# Mutations in a nanobody modelled against an HPr family phosphocarrier protein

A surface that mixes exposed hydrocarbon with charged and polar groups poses a twofold problem: a binder must cover the nonpolar patches without stranding polar atoms away from water. The largely helical site considered here, on an HPr family phosphocarrier protein from a Bacillota bacterium, is such a surface. All structures and binding outcomes below were predicted from modelled complexes, and none was measured.

Target sequence: MKKTIKLTNESGLHARPAGVLVNEAKKYDCDVEINYKDKTVNAKSIMNLLSLGINSGSEISIITNGSDEKKALEAIVNILENELN

Starting nanobody (VHH) sequence: QVQLVESGGGLVQPGRSLRLSCAASGYDISSRFVAWYRQAPGKQRELVASIDKDGDTEYADSVKGRFTISRDNGKNTVYLQMNSLKPEDTAVYYCNVIEKGYWGQGTQVTVSS

Residues were numbered sequentially along each chain, without an antibody numbering scheme. Each mutant was built from and compared with the best design so far, termed the incumbent.

## Glu58 to Ala

Our calculations indicated that Glu58 to Ala, in CDR2, strongly disfavored complex formation. The glutamate had lain against target Ser45 and Met47, hydrogen bonding to Ser45 and the backbone of Ile46. Alanine can make neither side-chain bond, which probably explains why the mutant could not be placed reliably on the target.

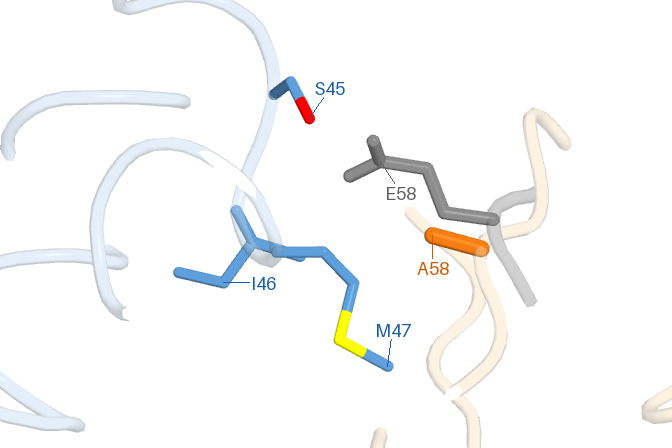
Glu58 to Ala beside target Ser45, Ile46 and Met47, with the old side chain in gray, the new in orange and target residues in blue. In every panel, a dashed line is a polar contact in that particular model; some don't hold up in repeat predictions, and the text doesn't count them.

## Lys100 to Arg

In this binder, Lys100 to Arg, in CDR3, left predicted binding essentially unaltered. Both side chains only grazed target Arg16, and the exchange conserved the positive charge. The starting design remained the incumbent.

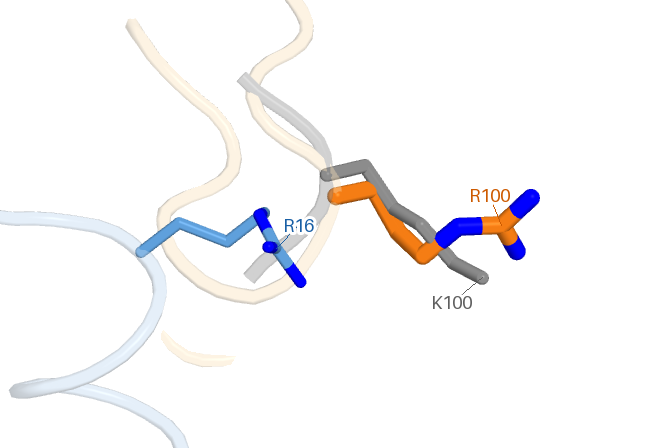
Lys100 to Arg near target Arg16.

## Tyr59 to Phe

For mutant Tyr59 to Phe, in CDR2, predicted target binding was preserved. Either ring made only marginal contact with target Met47, suggesting that the hydroxyl contributed little. The mutation was not retained.

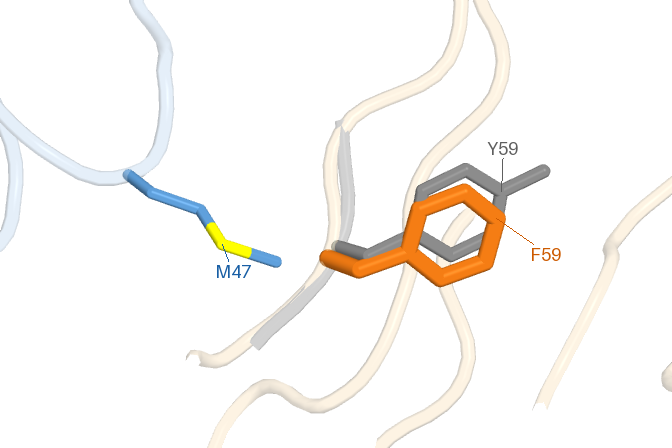
Tyr59 to Phe near target Met47.

## Phe33 to Leu and Lys100 to Thr

Calculations indicated that Phe33 to Leu, in CDR1, with Lys100 to Thr was roughly neutral toward complex formation. Phenylalanine had covered target Val22 and Ile46, whereas leucine here engaged only Ile46. Threonine, like lysine, skimmed target Arg16. The smaller side chains appeared adequate, but neither was kept.

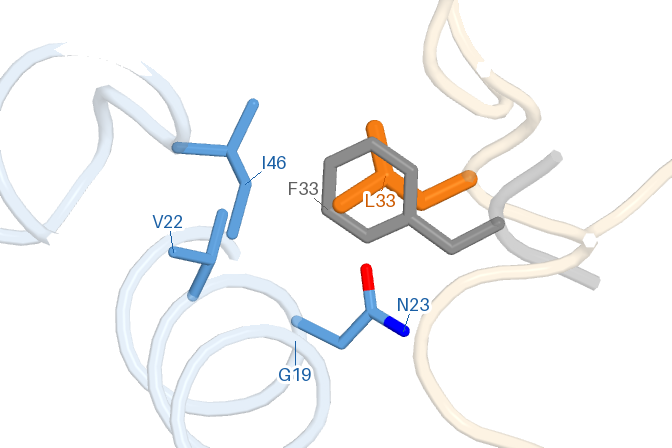
Phe33 to Leu with target Gly19, Val22, Asn23 and Ile46.

## Phe33 to Val and Tyr59 to Arg

Phe33 to Val combined with Tyr59 to Arg reduced predicted binding, and the binder's position became uncertain. Valine may have been too short to cover target Val22 and Ile46, or arginine may have been unsuitable near target Met47. The pair did not distinguish these possibilities.

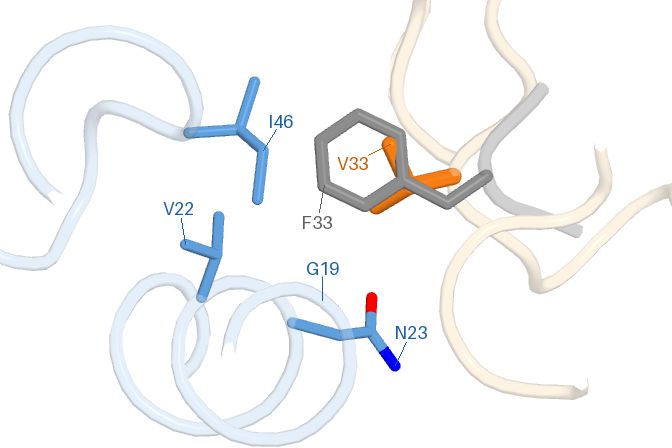
Phe33 to Val with target Gly19, Val22, Asn23 and Ile46.

## Ser50 to Ile and Asp52 to Glu

For mutant Ser50 to Ile with Asp52 to Glu, both in CDR2, predicted binding was diminished. Serine had just reached target Ile46, and aspartate had formed a salt bridge with target Lys26. No dependable arrangement emerged for the mutant. Because the charge was conserved, added bulk or length at either position was a plausible cause.

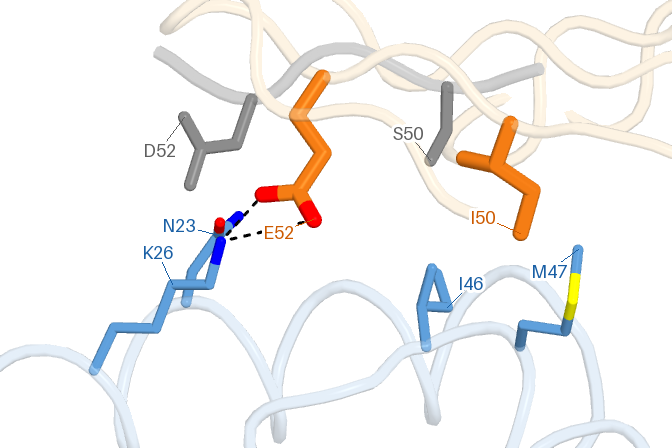
Ser50 to Ile and Asp52 to Glu with target Asn23, Lys26, Ile46 and Met47.

## Phe33 to Leu

Our calculations indicated that Phe33 to Leu alone was approximately neutral toward complex formation. Leucine maintained the contacts with target Val22 and Ile46, and binder Glu99 gained one with target Val20. This nonpolar patch apparently did not require an aromatic ring. The incumbent was unchanged.

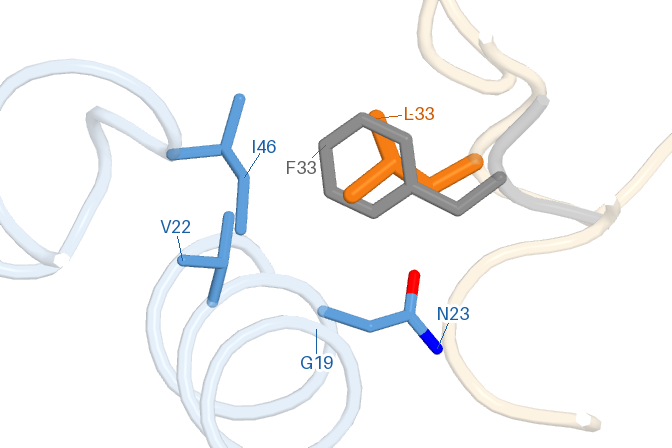
Phe33 to Leu, as a single mutation, with target Gly19, Val22, Asn23 and Ile46.

## Phe33 to Ile and Asp52 to Ile

In this binder, Phe33 to Ile with Asp52 to Ile scarcely altered predicted binding. Ile33 kept target Val22 and traded Ile46 for Gly19 and Asn23, while binder Ile98 closed against target Ile46. Ile52 rested against target Lys26 in place of the salt bridge. Nonpolar contact may have offset the lost ion pair, but the mutant was not adopted.

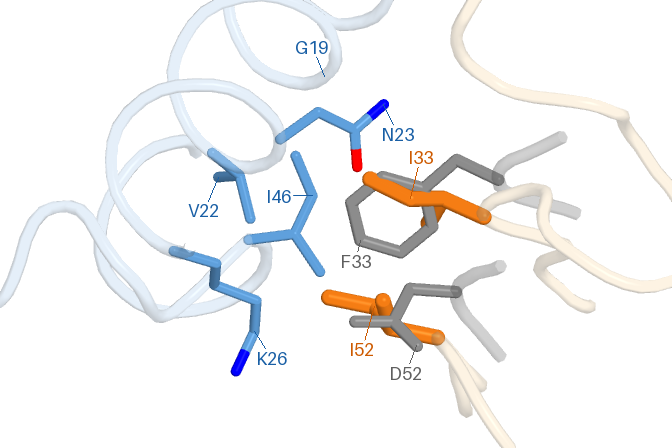
Phe33 to Ile and Asp52 to Ile with target Gly19, Val22, Asn23, Lys26 and Ile46.

## Glu58 to Tyr

For mutant Glu58 to Tyr, predicted binding was greatly diminished, and no well-defined complex was obtained. Although tyrosine can hydrogen bond, its bulky, neutral ring probably could not reproduce the carboxylate's bonds to target Ser45 and the Ile46 backbone.

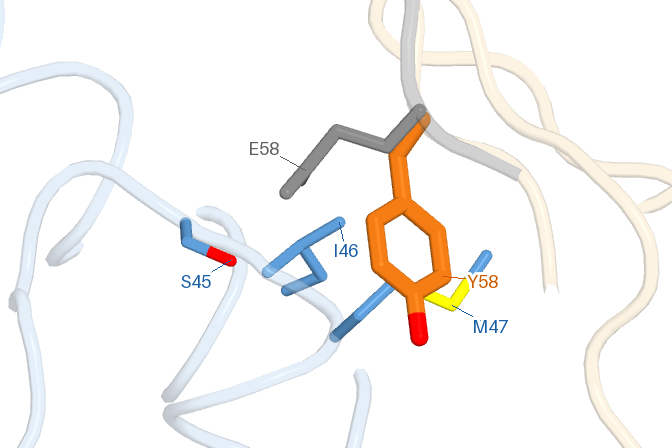
Glu58 to Tyr, superposed on the earlier design's pose, with target Ser45, Ile46 and Met47.

## Phe33 to Glu

Calculations indicated that Phe33 to Glu strongly disfavored complex formation. The mutation put a carboxylate where the ring had met target Val22 and Ile46, and the binding mode was left unresolved. Removing a charge from water against nonpolar side chains is costly, which probably accounts for the contrast with leucine.

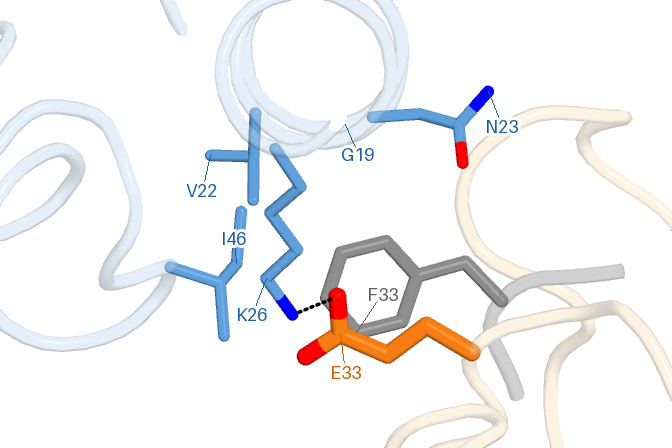
Phe33 to Glu with target Gly19, Val22, Asn23, Lys26 and Ile46.

## Ile98 to Val and Glu99 to Ser

Ile98 to Val with Glu99 to Ser, both in CDR3, reduced predicted binding. Isoleucine had lightly touched target Ala15, Arg16, Gly19 and Ile46. Glutamate had hydrogen bonded to target Asn23 and made a backbone hydrogen bond with Arg16. The mutant's placement was unreliable, and either shortened side chain might have fallen out of reach of the target helix.

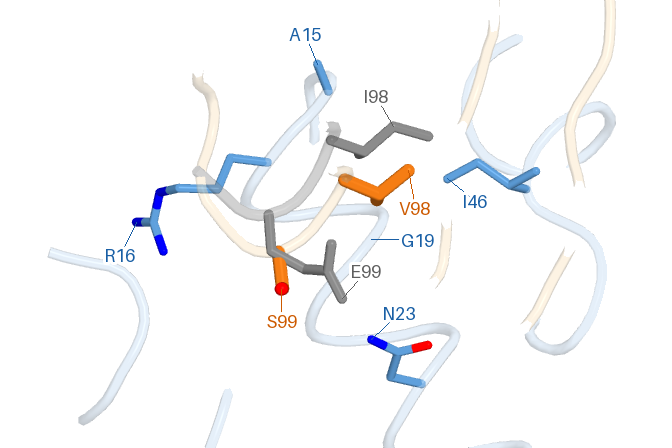
Ile98 to Val and Glu99 to Ser with target Ala15, Arg16, Gly19, Asn23 and Ile46.

## Ser31 to Leu

For mutant Ser31 to Leu, in CDR1, predicted binding was preserved. Neither residue contacted the target consistently, so the added hydrocarbon apparently had nothing to cover. The starting design stayed the incumbent.

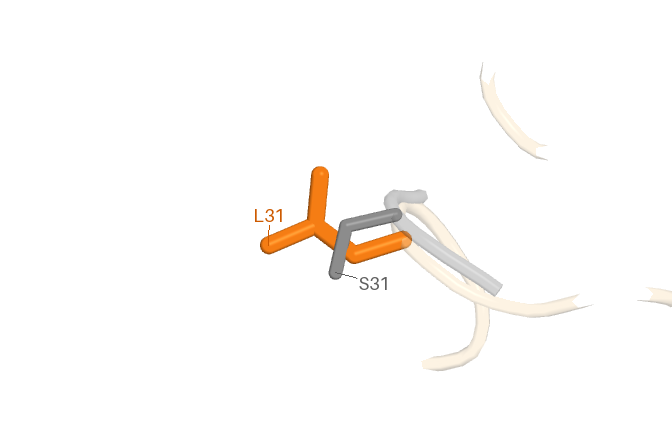
Ser31 to Leu, with no target residue close enough to be drawn.

## Glu58 to Trp and Glu99 to Asp

Our calculations indicated that Glu58 to Trp with Glu99 to Asp strongly disfavored complex formation, leaving no trustworthy model of the interface. Tryptophan removed the carboxylate that bound target Ser45 and Ile46, while aspartate shortened the reach toward target Asn23. The earlier results at position 58 suggested that the first change could suffice, although neither was isolated.

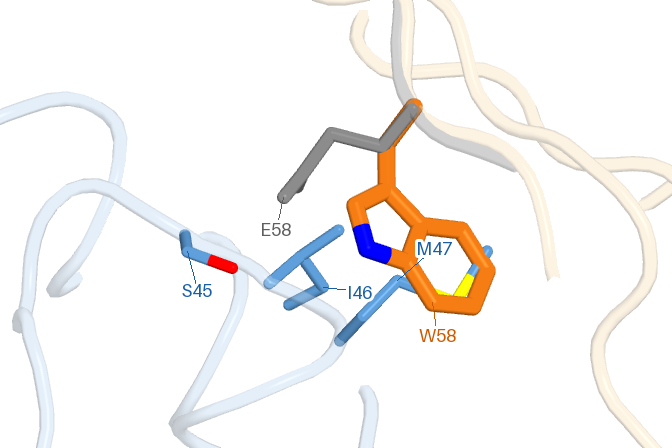
Glu58 to Trp, superposed on the earlier design's pose, with target Ser45, Ile46 and Met47.

## Arg32 to Ala and Phe33 to Leu

In this binder, Arg32 to Ala with Phe33 to Leu, both in CDR1, greatly boosted predicted binding. Position 32 had no persistent target contact before or after. Leu33 met target Gly19 as well as Val22 and Ile46. Elsewhere in the binder, Ile98 settled against target Ile46, Asp52 drew against target Lys26, and Asp54 gained a salt bridge to that lysine.

Because Leu33 alone had been neutral, Ala32 appeared necessary for the gain, either by itself or jointly with leucine. Removing a large cation may have let the loops seat better, or eased repulsion from the target's basic residues. This mutant became the incumbent.

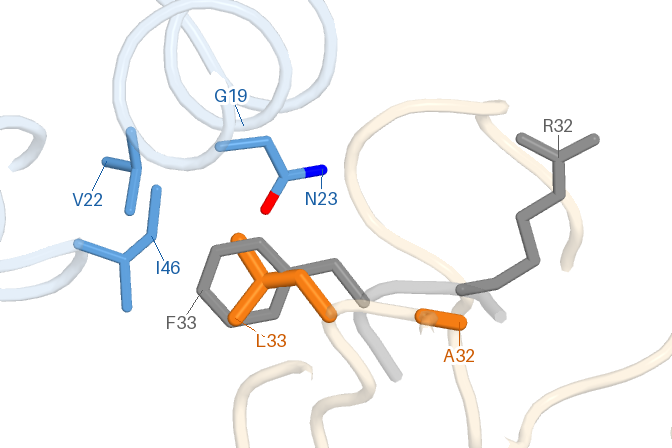
Arg32 to Ala and Phe33 to Leu with target Gly19, Val22, Asn23 and Ile46.

## Ser50 to Thr and Glu99 to Arg

For mutant Ser50 to Thr with Glu99 to Arg, predicted binding was sharply diminished and the binder's orientation was poorly defined. In the incumbent, serine brushed target Ile46 and Met47, while glutamate lay over target Gly19 and Val20 and hydrogen bonded to Asn23. Charge reversal near target Arg16 was a likely penalty, but crowding by threonine could not be excluded.

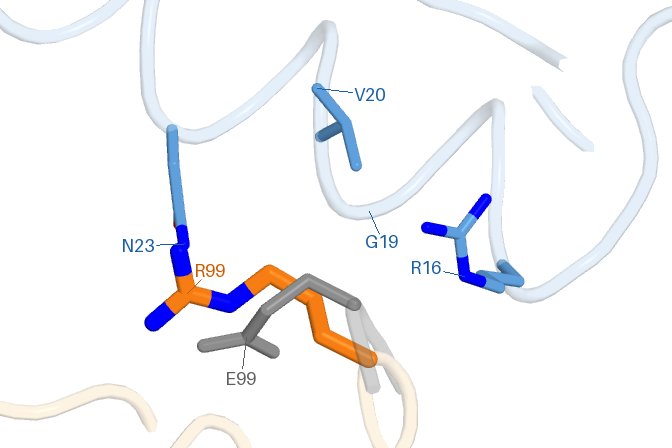
Glu99 to Arg with target Arg16, Gly19, Val20 and Asn23.

## Asp52 to Gln

Calculations indicated that Asp52 to Gln was about neutral toward complex formation. Glutamine stayed against target Lys26, replaced the salt bridge with a hydrogen bond, and added another to the backbone of target Lys44. As with isoleucine, a charge at this position seemed dispensable. Asp52 was nevertheless retained.

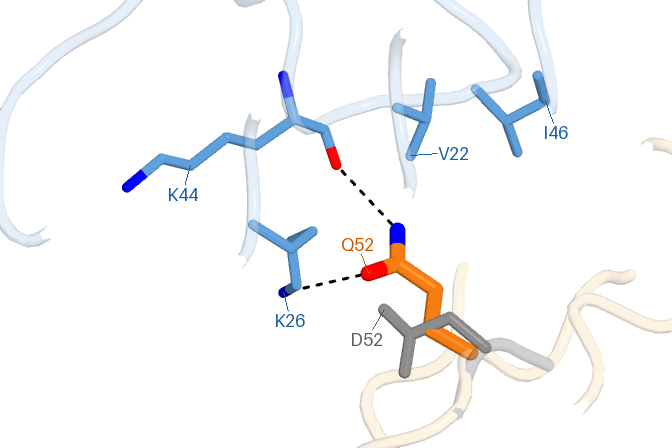
Asp52 to Gln with target Val22, Lys26, Lys44 and Ile46.

## Lys100 to Tyr

Lys100 to Tyr greatly reduced predicted binding. Tyrosine, like lysine, only grazed target Arg16, yet binder Asp54 and Asp56 in CDR2 lost their salt bridges to target Lys26. The local contacts did not explain this. Since arginine and threonine had been tolerated in the starting design, the ring may have shifted CDR3 or the binder as a whole.

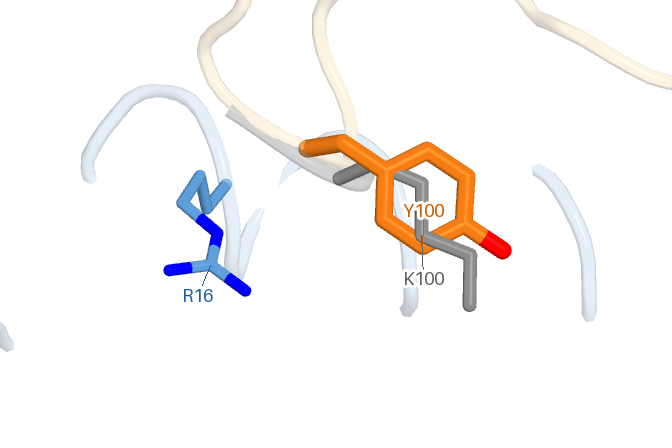
Lys100 to Tyr near target Arg16.

## Lys53 to Leu

For mutant Lys53 to Leu, in CDR2, predicted binding was enhanced. Lysine had made only glancing contact with target Asn23, whereas leucine rested against both Asn23 and Lys26. The mutation probably helped by covering the hydrocarbon portion of Lys26 and removing a like charge beside it. This mutant became the incumbent.

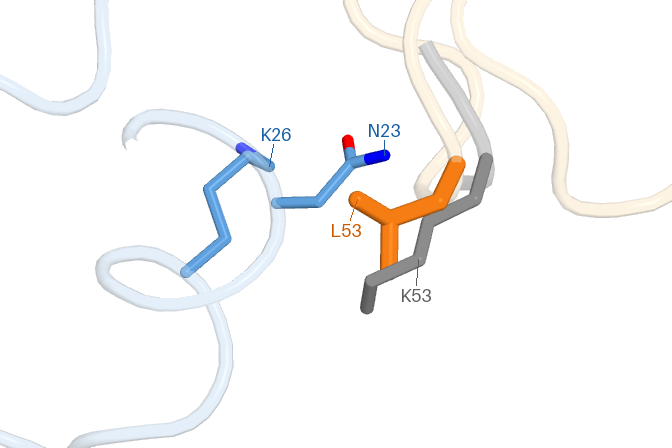
Lys53 to Leu with target Asn23 and Lys26.

## The resulting design and its interface

The best design overall carried Arg32 to Ala, Phe33 to Leu and Lys53 to Leu. It was predicted to bind far better than the starting nanobody, with a confidently modelled interface.

Final sequence: QVQLVESGGGLVQPGRSLRLSCAASGYDISSALVAWYRQAPGKQRELVASIDLDGDTEYADSVKGRFTISRDNGKNTVYLQMNSLKPEDTAVYYCNVIEKGYWGQGTQVTVSS

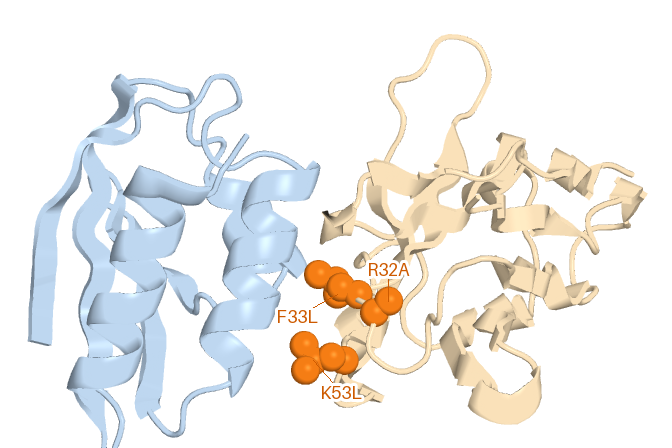
The final complex, with the target in pale blue, the binder in pale orange and side chains that differ from the start as orange spheres.

The predictions favored a nonpolar center bordered by acidic side chains. Binder Leu33 covered target Gly19, Val22 and Ile46, Ile98 met Ala15 and Ile46, and framework Leu47 met Met47. Position 33 suited a sizeable hydrophobic residue, with leucine best paired with a small alanine at 32. At the border, the models favored Glu58 for its bonds to target Ser45 and the Ile46 backbone. They also supported keeping Glu99 beside target Asn23, although it was never changed alone. Target Lys26 was best met by binder Leu53 along its side and by Asp52, Asp54 and Asp56 at its charge, with position 52 open to a neutral substitute.

The predictions argued against a carboxylate at binder position 33, replacement of Glu58, tyrosine at 100, and the original basic residues at 32 and 53. Larger residues at 50 and arginine at 99 also warranted caution, though they were seen only in paired mutations.